# Designing a minibinder for a MaoC/PaaZ domain

How does one small protein complement a surface that is greasy in the middle and polar around the rim? The MaoC/PaaZ C-terminal domain-containing protein from Hoeflea sp. presents that problem, with methionines on a helix, a strand edge offering backbone hydrogen bonds, and charged groups on either side. The structures here are computed, and every outcome comes from a prediction model's rating of the interface, with no lab measurement.

The target: MSAGTVEVGSMLPETVIAGISRGEIGCYAEVSGDDNPVHSDDELAAKLGLEGVPVQGMFVMALVSNYLEQWEHHNSVRKLHIRFVSPAFAETDFTINARVMAVRAAEDTAVLRIFLKQRDALVAMGEAHIAVGVEP

The 64-residue starting binder: MRLSKDLAELIASNPILIDFDGTAELQVLEKRNDDGELERVLRVRLKRDGDDEEEVYEIPIDRR

Folding the sequences together gives this model.
């Protein structure tokens, strides 16, 4: 199927994702209809005890999905489940990694466990079900 | 930062908000349309911790 055969315990490359700018957060808020001011107001975020302007959860989902799409064995995402653990903040790089937890060979599906962090703090964890292979 | 194609279309078509204290789940499903043909749909389930209700959105992803 592919170099290195997808096996339980295989790791996807750990990747640094550049921090999301406040402009990008604002643009997303406008498009999504989420006008919560905490996403654009540093002083409000600080009054709420946050370390910065938080990034919207769907933006986080998109980052994870994009990372999975870069995996060499990726054909398509069948399912992606994310637990949001703590706020993610603007203008701060992420690190993301994933590990294969199961392979369902009859369905050409790998089950991945995903960890997304900022500054070594866990921001989100996920489970993805990925169709693997070189064909659609 | 670029969004995946599927999520970018979801965002453009449906305002969706996820809190930091919940979960989100994306599934790609196959459903039959009125003509009996299989089409792919992206289903998004959003749930806040402590809330009994979830929000569910579905969009077709083969029509584009």
């Amino acid at each position: 199927m592919s170099a290195g055969t997808v096996e339980v315990g295989s790791m996807l490359p750990e990747t640094v994702i550049a921090g999301i700018s406040r402009g990008e957060i604002g643009c997303y808020a406008e498009v999504s209809g989420d006008d919560n001011p905490v996403h654009s107001d540093d002083e409000l975020a600080a009054k709420l005890g946050l370390e910065g302007v938080p990034v919207q959860g769907m933006f986080v989902m998109a980052l994870v999905s994009n990372y999975l799409e870069q995996w060499e064995h990726h054909n398509s995402v069948r399912k992606l489940h994310i637990r949001f653990v703590s706020p993610a903040f603007a203008e701060t790089d992420f690190t993301i990694n994933a590990r294969v937890m199961a392979v369902r060979a009859a369905e050409d599906t790998a089950v991945l466990r995903i960890f997304l962090k900022q500054r070594d703090a866990l921001v989100a964890m996920g489970e993805a079900h990925i169709a693997v292979g070189v064909e659609p | 930062m670029r969004l995946s194609k599927d999520l970018a279309e979801l965002i453009a078509s449906n305002p969706i908000l996820i809190d930091f204290d919940g979960t989100a789940e994306l599934q790609v499903l196959e459903k039959r349309n009125d003509d009996g043909e299989l089409e792919r749909v992206l289903r998004v389930r959003l749930k806040r911790d402590g809330d009994d209700e979830e929000e569910v959105y579905e969009i077709p992803i083969d029509r584009r």

The binder meets this site with its first helix, a loop, and a first strand that pairs with the target's strand. Each mutant is built on the running best and compared with it. Below, binder residues are spelled out (leucine 7), while three-letter names (Met61) always belong to the target.

## 1. What do small changes across the fold do?

The replacements are serine 4 to alanine, glutamine 27 to glutamate and leucine 46 to valine. The helical serine grazes Ala62, Ser65, Asn66 and Glu69, the glutamine rests against Lys79, and the leucine, on the second strand, brushes Met58.

Computed binding goes up, making this the running best. Glutamate 27 stays against Lys79, valine 46 loses touch with the target, and the backbone of leucine 3 gains a hydrogen bond to Glu69. Charge pairing and alanine's preference for helices may both help.

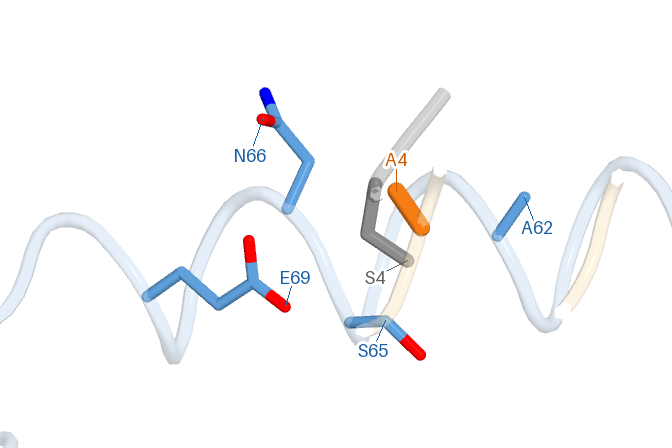
Serine 4 to alanine beside Ala62, Ser65, Asn66 and Glu69, with the old side chain gray, the new one orange and target residues blue. Each close-up shows one of several predicted models, with close polar atoms joined by dashes; a bond that most other predictions lack is treated as absent in the text.

## 2. How does the interface take more polar side chains?

This mutant changes leucine 7 to arginine, alanine 12 to glutamate and phenylalanine 20 to tyrosine. The leucine lies on Met58, Met61 and Ala62, the alanine skims Val31, and the loop's phenylalanine meets Pro87.

It is predicted to bind far more weakly, and no reliable complex emerges. Burying arginine's charge among methionines is a plausible cause, though not an isolated one.

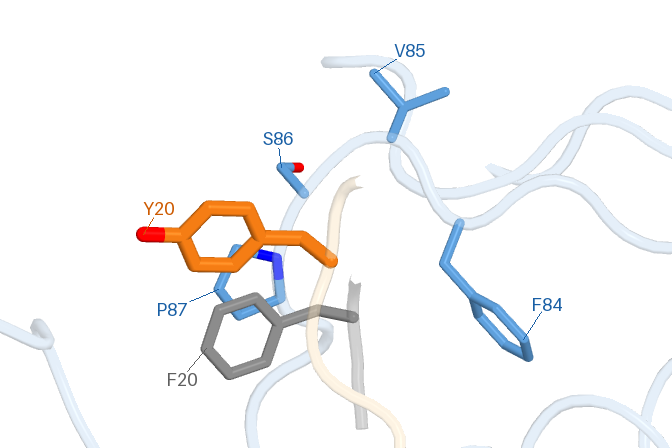
Phenylalanine 20 to tyrosine near Phe84, Val85, Ser86 and Pro87.

## 3. What if the charges move around?

Leucine 3 to arginine accompanies aspartate 19 to threonine and valine 28 to glutamate. The leucine touches Ser65 and Val77, the aspartate sits loosely near His39, and the valine's backbone pairs with Arg78.

Computed binding is about level, so the running best stays. Arginine 3 hydrogen-bonds to the backbone of Val77, threonine 19 settles against His39 and Pro54, and position 28 keeps its pairing. The new contacts may simply offset the lost leucine packing.

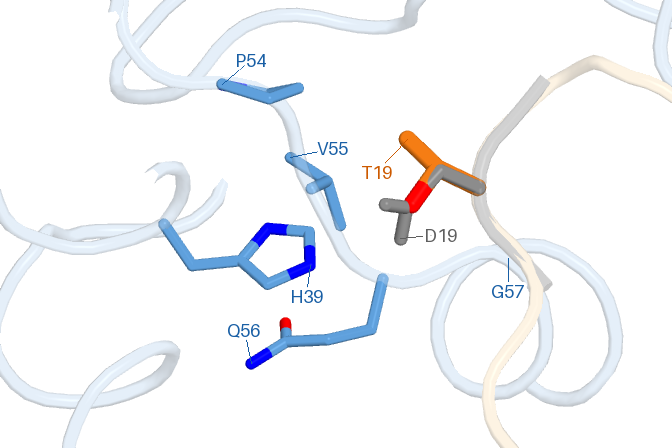
Aspartate 19 to threonine near His39, Pro54, Gln56 and Gly57.

## 4. Does shape matter over the methionines?

Here the replacements are arginine 2 to serine, leucine 7 to isoleucine and leucine 17 to histidine. The old residues contact Glu69, the methionine patch and Asp34, respectively.

The mutant is predicted to bind more tightly, and all three are kept. Isoleucine 7 touches only Ala62, and serine 2 hardly reaches Glu69. Histidine 17 hydrogen-bonds to Asp34, and may suit that carboxylate better than a hydrocarbon does.

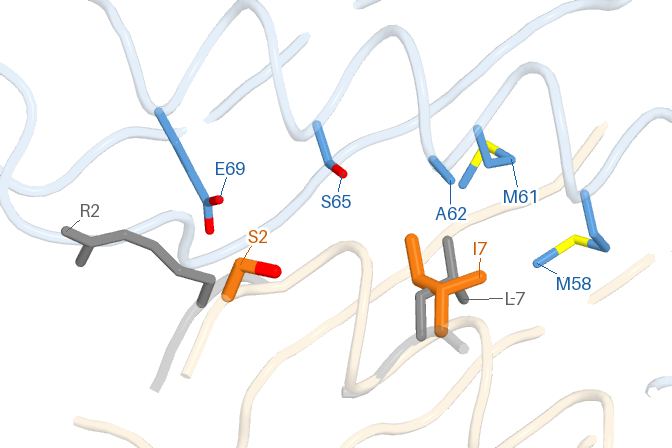
Leucine 7 to isoleucine and arginine 2 to serine, with Met58, Met61, Ala62, Ser65 and Glu69.

## 5. Can the loop's charge shift by one position?

This mutant combines isoleucine 18 to glutamate, aspartate 19 to serine and arginine 64 to leucine. The isoleucine leans on Phe84 and pairs its backbone with Gly57. The aspartate hydrogen-bonds to His39 near the like-charged Asp34, and the terminal arginine grazes Ser76.

Computed binding falls steeply, leaving no trustworthy pose. A carboxylate probably makes a poor neighbor for Phe84, and losing aspartate 19 may add to the cost.

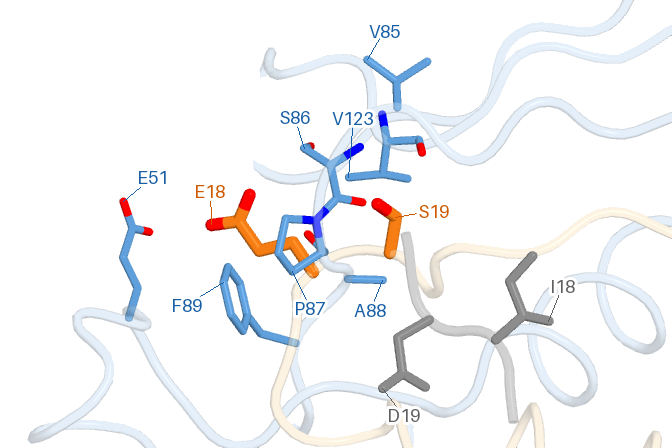
Aspartate 19 to serine and isoleucine 18 to glutamate, laid onto the earlier design's pose, with Glu51, Val85, Ser86, Pro87 and Phe89.

## 6. Is there room for polarity at the helix's end?

The changes are isoleucine 11 to glutamine, alanine 12 to arginine and valine 28 to isoleucine. Isoleucine 11 contacts Tyr28, Ser32 and Met58, the alanine brushes Val31 and Ser32, and the valine pairs with Arg78.

The score sees essentially no difference, and nothing is kept. Glutamine 11 preserves the packing and hydrogen-bonds to Tyr28, while arginine 12 reaches Val31. The new bond may only repay the cost of stripping water from an amide.

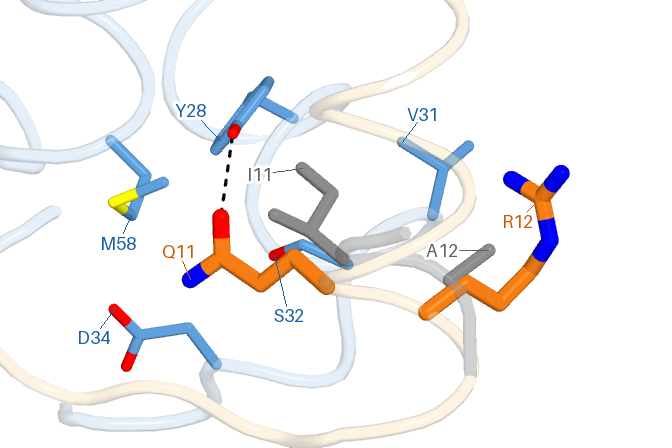
Isoleucine 11 to glutamine and alanine 12 to arginine, with Tyr28, Val31, Ser32, Asp34 and Met58.

## 7. What does a more hydrophilic loop do?

Isoleucine 16 to glutamine joins phenylalanine 20 to tyrosine and aspartate 21 to serine. The isoleucine rests on Met58, the ring lies against Ser86 and Pro87, and the aspartate's backbone bonds to Phe84.

This mutant is inferior by the score. Tyrosine 20 finds Phe84 and Pro87, but glutamine 16 leaves Met58. Position 21 loses its backbone bond and histidine 17 its bond to Asp34, suggesting a less securely seated loop.

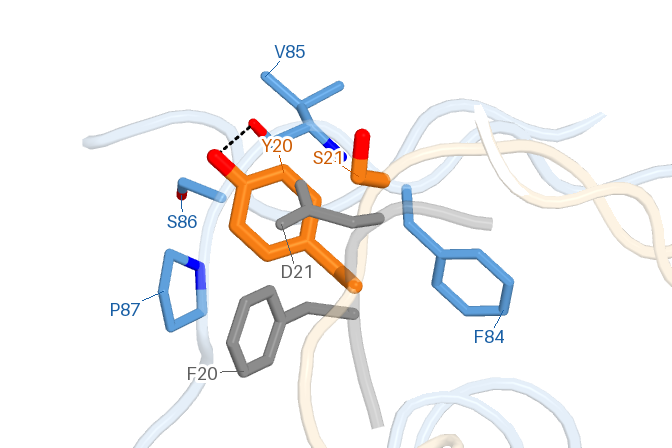
Phenylalanine 20 to tyrosine and aspartate 21 to serine, with Phe84, Val85, Ser86 and Pro87.

## 8. How much do peripheral positions count?

Methionine 1 to leucine comes with alanine 12 to arginine and valine 28 to isoleucine. The methionine has no lasting contact, the alanine skims Val31 and Ser32, and the valine pairs with Arg78.

Computed binding rises, giving a new running best. Arginine 12 lies against Val31 and isoleucine 18 regains contact with Met58. Mutant 6 shows both features too, and leucine 1 has no steady partner, so the contacts leave the difference unexplained.

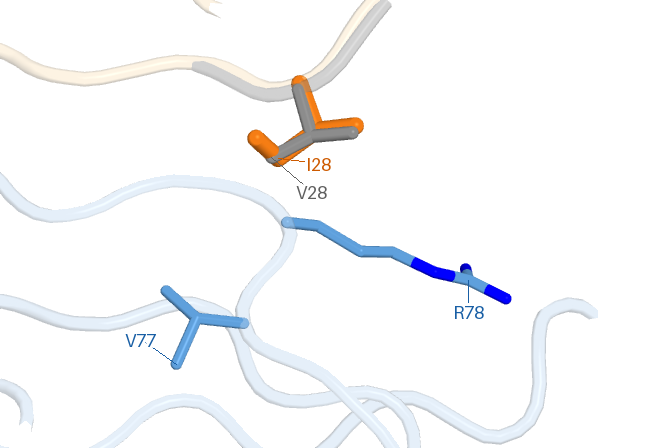
Valine 28 to isoleucine beside Val77 and Arg78.

## 9. Is there space for larger hydrophobic groups?

The mutant carries alanine 4 to valine, alanine 24 to valine and leucine 26 to phenylalanine. Alanine 4 lightly touches the target's helix. The two strand residues share Met61, with alanine 24 also on Phe84 and leucine 26 on Leu80.

It is predicted to bind more weakly, although all three side chains gain contacts. Both strand residues now reach Met58, while valine 44 loses it. Crowding could explain why more contact brings no benefit.

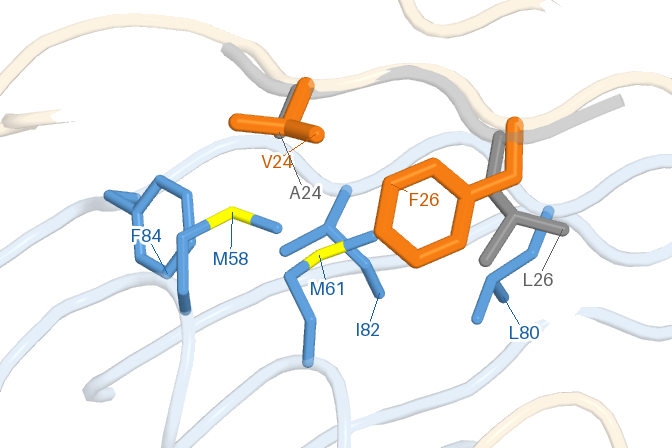
Alanine 24 to valine and leucine 26 to phenylalanine, with Met58, Met61, Leu80, Ile82 and Phe84.

## 10. Can the aromatic ring go elsewhere?

The replacements are isoleucine 7 to phenylalanine, phenylalanine 20 to leucine and glutamate 25 to glutamine. The isoleucine sits on Met61 and Ala62, and the ring on Ser86 and Pro87. The glutamate lies against Lys79 and hydrogen-bonds to His81.

Computed binding drops sharply, and the model cannot place the binder with confidence. Added bulk, a lost ring and a lost charge are all possible causes.

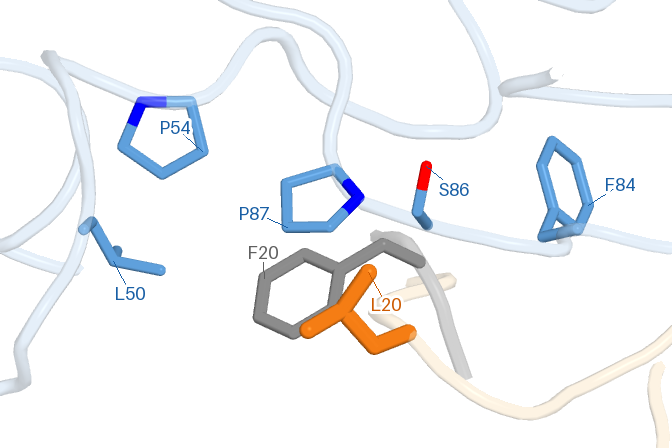
Phenylalanine 20 to leucine, with Leu50, Pro54, Phe84, Ser86 and Pro87.

## 11. What about reshuffling only the hydrophobic residues?

Isoleucine 7 to phenylalanine returns, with isoleucine 18 to leucine and phenylalanine 20 to isoleucine. Position 7 starts on Met61 and Ala62, position 18 on Met58 and Phe84, and position 20 on Ser86 and Pro87.

The result is inferior by the score. Phenylalanine 7 adds Met58, leucine 18 loses it, and isoleucine 20 keeps the old partners. A complex still forms in the model, so phenylalanine 7 alone probably does not account for mutant 10.

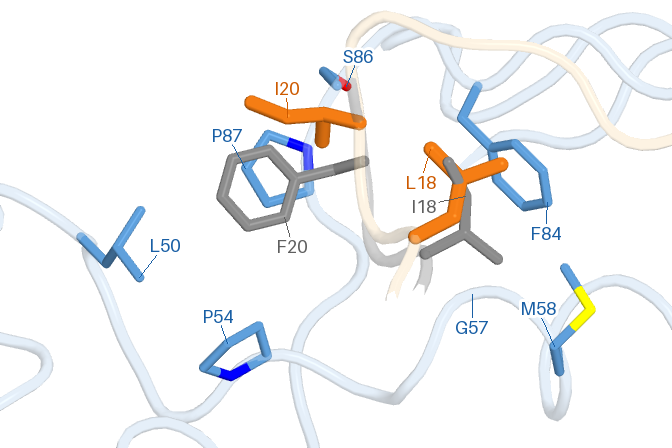
Isoleucine 18 to leucine and phenylalanine 20 to isoleucine, with Pro54, Gly57, Met58, Phe84 and Pro87.

## 12. How polar should the strand's outer face be?

This mutant has proline 15 to glutamate, threonine 23 to leucine and glutamate 25 to glutamine. The proline brushes Ser32, Gly33 and Asp34, the threonine contacts His81 and Arg83, and the glutamate meets Lys79 and His81.

It is predicted to bind much more weakly, with no dependable pose. As in mutant 10, a negative charge disappears from beside Lys79, though the other replacements may contribute.

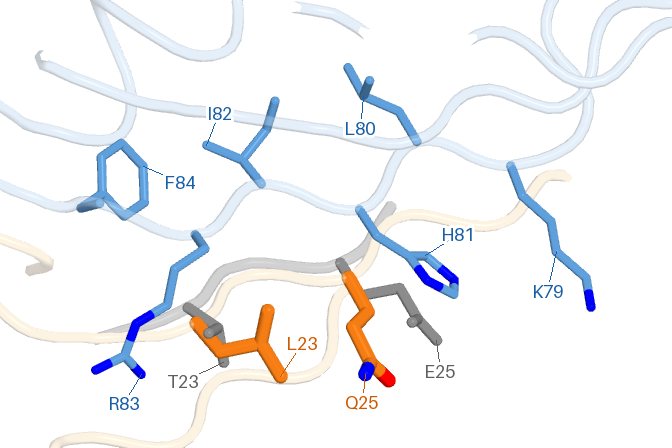
Glutamate 25 to glutamine and threonine 23 to leucine, beside the target strand from Lys79 to Phe84.

## 13. What happens when starting residues return?

The reversions are serine 2 to arginine, isoleucine 7 to leucine and arginine 12 to alanine. The serine grazes Glu69, the isoleucine covers Met61 and Ala62, and the arginine rests on Val31.

Computed binding goes down. Positions 2 and 7 keep their partners, while alanine 12 hardly reaches Val31. That shortened reach is a possible reason, although the helix gains contacts with Glu69.

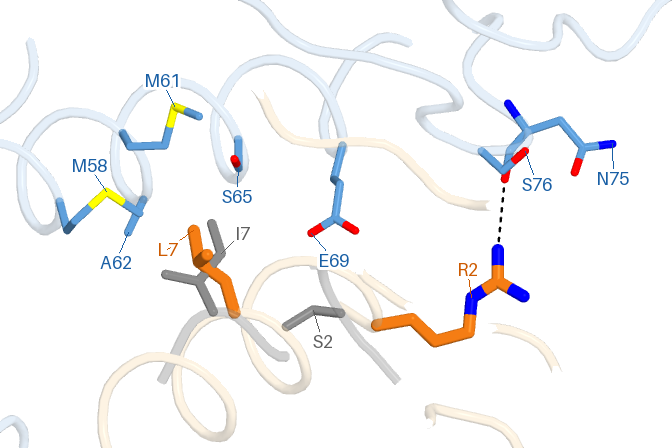
Isoleucine 7 to leucine and serine 2 to arginine, with Met61, Ala62, Ser65 and Glu69.

## 14. Can bulk move from one strand to the next?

Isoleucine 7 to leucine is combined with leucine 26 to valine and valine 44 to tyrosine. The isoleucine touches Met61 and Ala62, the leucine Met61 and Leu80, and the valine Met58.

The mutant is predicted to bind more weakly. Valine 26 no longer packs against Leu80, tyrosine 44 spans both methionines, and leucine 7 trades Ala62 for Met58. The redistributed bulk seems to fit less well.

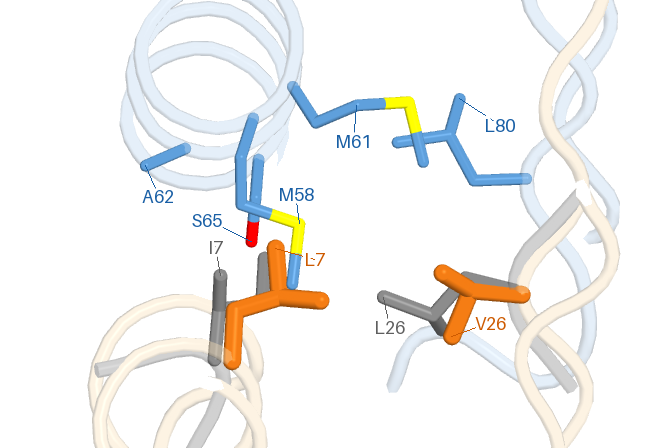
Leucine 26 to valine and isoleucine 7 to leucine, with Met58, Met61, Ala62, Ser65 and Leu80.

## 15. What if an acid moves between loops?

The replacements are alanine 4 to serine, proline 15 to glutamate and aspartate 49 to alanine. The alanine skims Ser65 and its neighbors, the proline lies near Asp34, and the aspartate forms a salt bridge with Arg83.

Computed binding declines. Serine 4 gains a backbone bond to Glu69, but the salt bridge vanishes, as does histidine 17's bond to Asp34. Removing an acid from a basic partner and adding one near an acid may both be costly.

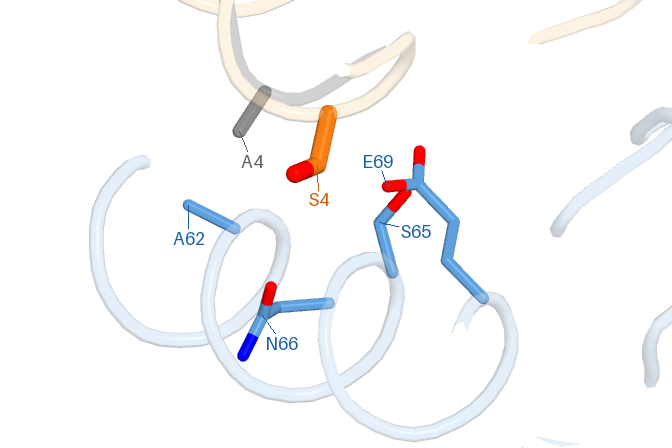
Alanine 4 to serine, with Ala62, Ser65, Asn66 and Glu69.

## 16. What do new leucines do at the rim?

This mutant brings alanine 8 to leucine, isoleucine 11 to glutamine and aspartate 21 to leucine. The alanine has no steady contact, the isoleucine meets Tyr28, Ser32 and Met58, and the aspartate brushes Arg83 and Phe84.

It is superior by the score and becomes the running best. Leucine 8 covers Tyr28, Val31 and Ser32, and leucine 21 reaches Val85 and Ser86. Glutamine 11 hydrogen-bonds to Tyr28 and Asp34, which histidine 17 releases. Arginine 12 bonds to Val31's backbone, and aspartate 19 to Asn36. Broader packing and added hydrogen bonds probably share the credit.

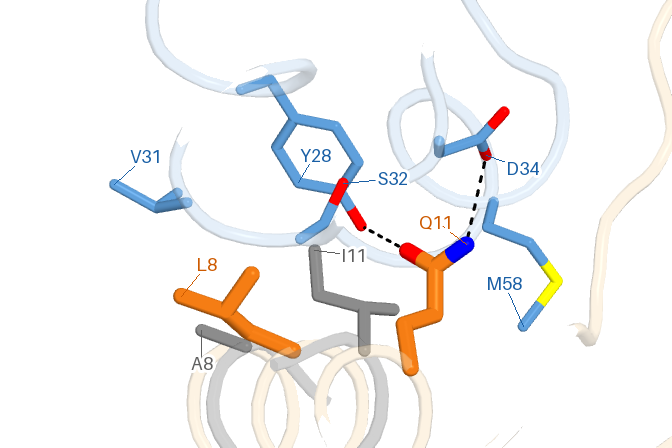
Isoleucine 11 to glutamine and alanine 8 to leucine, with Tyr28, Val31, Ser32, Asp34 and Met58.

## 17. Can the strands carry longer side chains?

The changes are glycine 22 to lysine, leucine 26 to methionine and valine 44 to leucine. The glycine's backbone pairs with Phe84, the leucine rests on Met61, and the valine grazes Met58.

Computed binding plunges. The strand pairing survives and leucine 44 meets Met58, but isoleucine 18 loses Gly57 and Phe84, and leucine 21 loses Val85. A side chain in place of glycine may distort the adjoining loop.

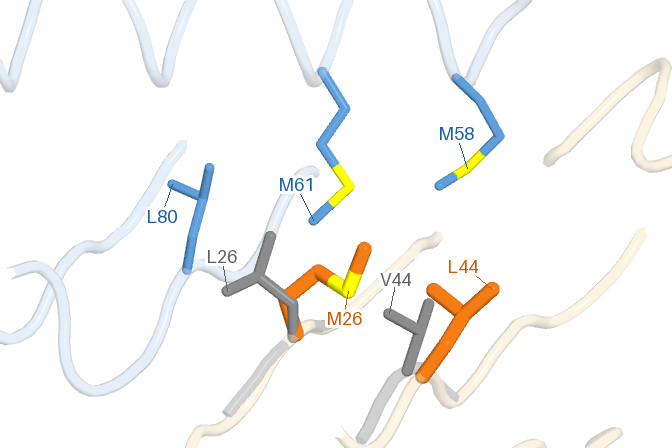
Leucine 26 to methionine and valine 44 to leucine, with Met58, Met61 and Leu80.

## 18. How does a ring fare at the helix's start?

Leucine 3 to tyrosine comes with glutamate 25 to glutamine and valine 46 to alanine. The leucine contacts Ser65 and Val77 and bonds through its backbone to Glu69. The glutamate meets Lys79 and His81, and the valine brushes Met58.

The mutant is far inferior by the score. Tyrosine 3 reaches Leu80 but loses the Glu69 bond, and glutamine 11 releases Asp34. Glutamine 25 keeps the glutamate's contacts, so any cost there probably lies in the missing charge.

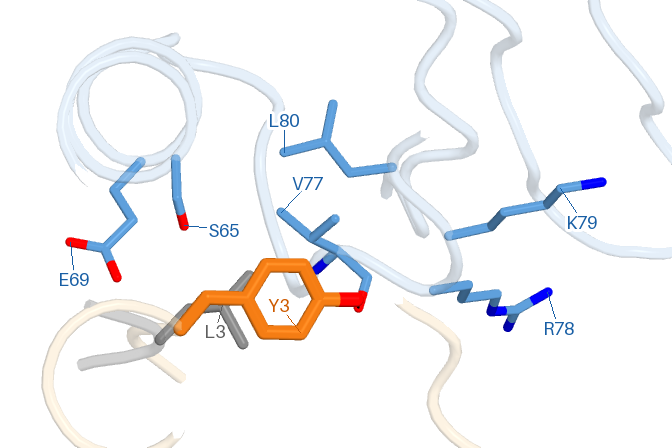
Leucine 3 to tyrosine, with Ser65, Glu69, Val77 and Leu80.

## 19. What do neutral residues do in place of two acids?

The replacements are aspartate 19 to asparagine, glutamate 25 to tyrosine and isoleucine 28 to methionine. The aspartate hydrogen-bonds to Asn36 and His39 close to Asp34, the glutamate bonds to His81 beside Lys79, and the isoleucine pairs with Arg78.

This mutant is predicted to bind far more weakly. Asparagine 19 loses the Asn36 bond and tyrosine 25 the His81 bond. Any relief from repulsion with Asp34 appears to be outweighed.

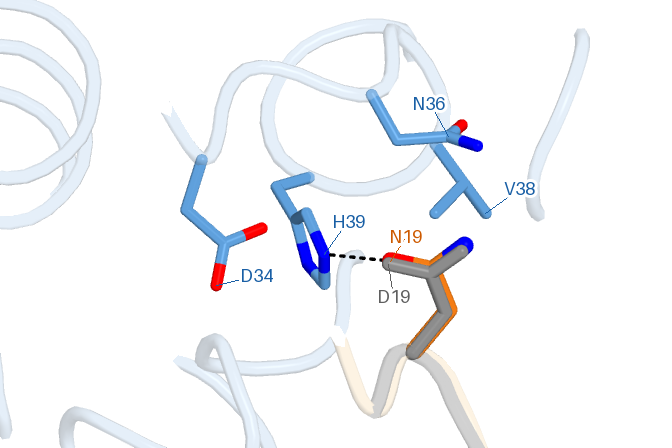
Aspartate 19 to asparagine, with Asp34, Asn36, Val38 and His39.

## What this target wants

The overall best is mutant 16, which also carries the replacements from mutants 1, 4 and 8. It is far superior to the start by the score, and its interface is confidently predicted.

Its sequence: LSLAKDILELQRSNPIHIDFLGTAELEILEKRNDDGELERVLRVRVKRDGDDEEEVYEIPIDRR

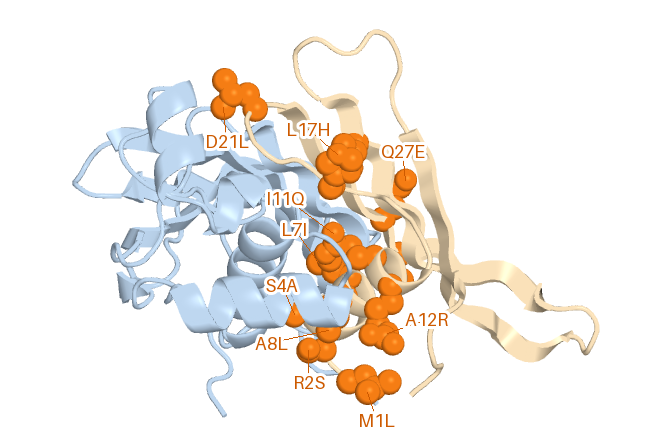
The final complex, with the target pale blue, the binder pale orange and side chains that differ from the start as orange spheres.

The predictions favor a strand that pairs with Phe84, Ile82, Leu80 and Arg78 through binder positions 22, 24, 26 and 28. Glycine 22 stays small, while alanine 24, leucine 26 and the helix's isoleucine 7 cover Met61 without excess bulk. The strand's other face suits threonine 23 and glutamates 25 and 27, with aspartate 49 nearby for Arg83. Every mutant lacking glutamate 25 fares far worse, though none changes it alone.

On the helix, the favored residues are leucine 3 against Val77, leucine 8 over Tyr28 and Val31, and hydrogen-bonding groups at 11 and 12. In the loop, they are isoleucine 18 on Phe84, aspartate 19 at Asn36 and His39, phenylalanine 20 on Val38 and Leu48, and leucine 21 on Val85.

Because the replacements come in threes, these preferences are inferences. With that caution, the predictions argue against charges at 7 or 18, large rings over the methionines, replacing phenylalanine 20 or glycine 22, and neutralizing the acids that face the target's basic strand.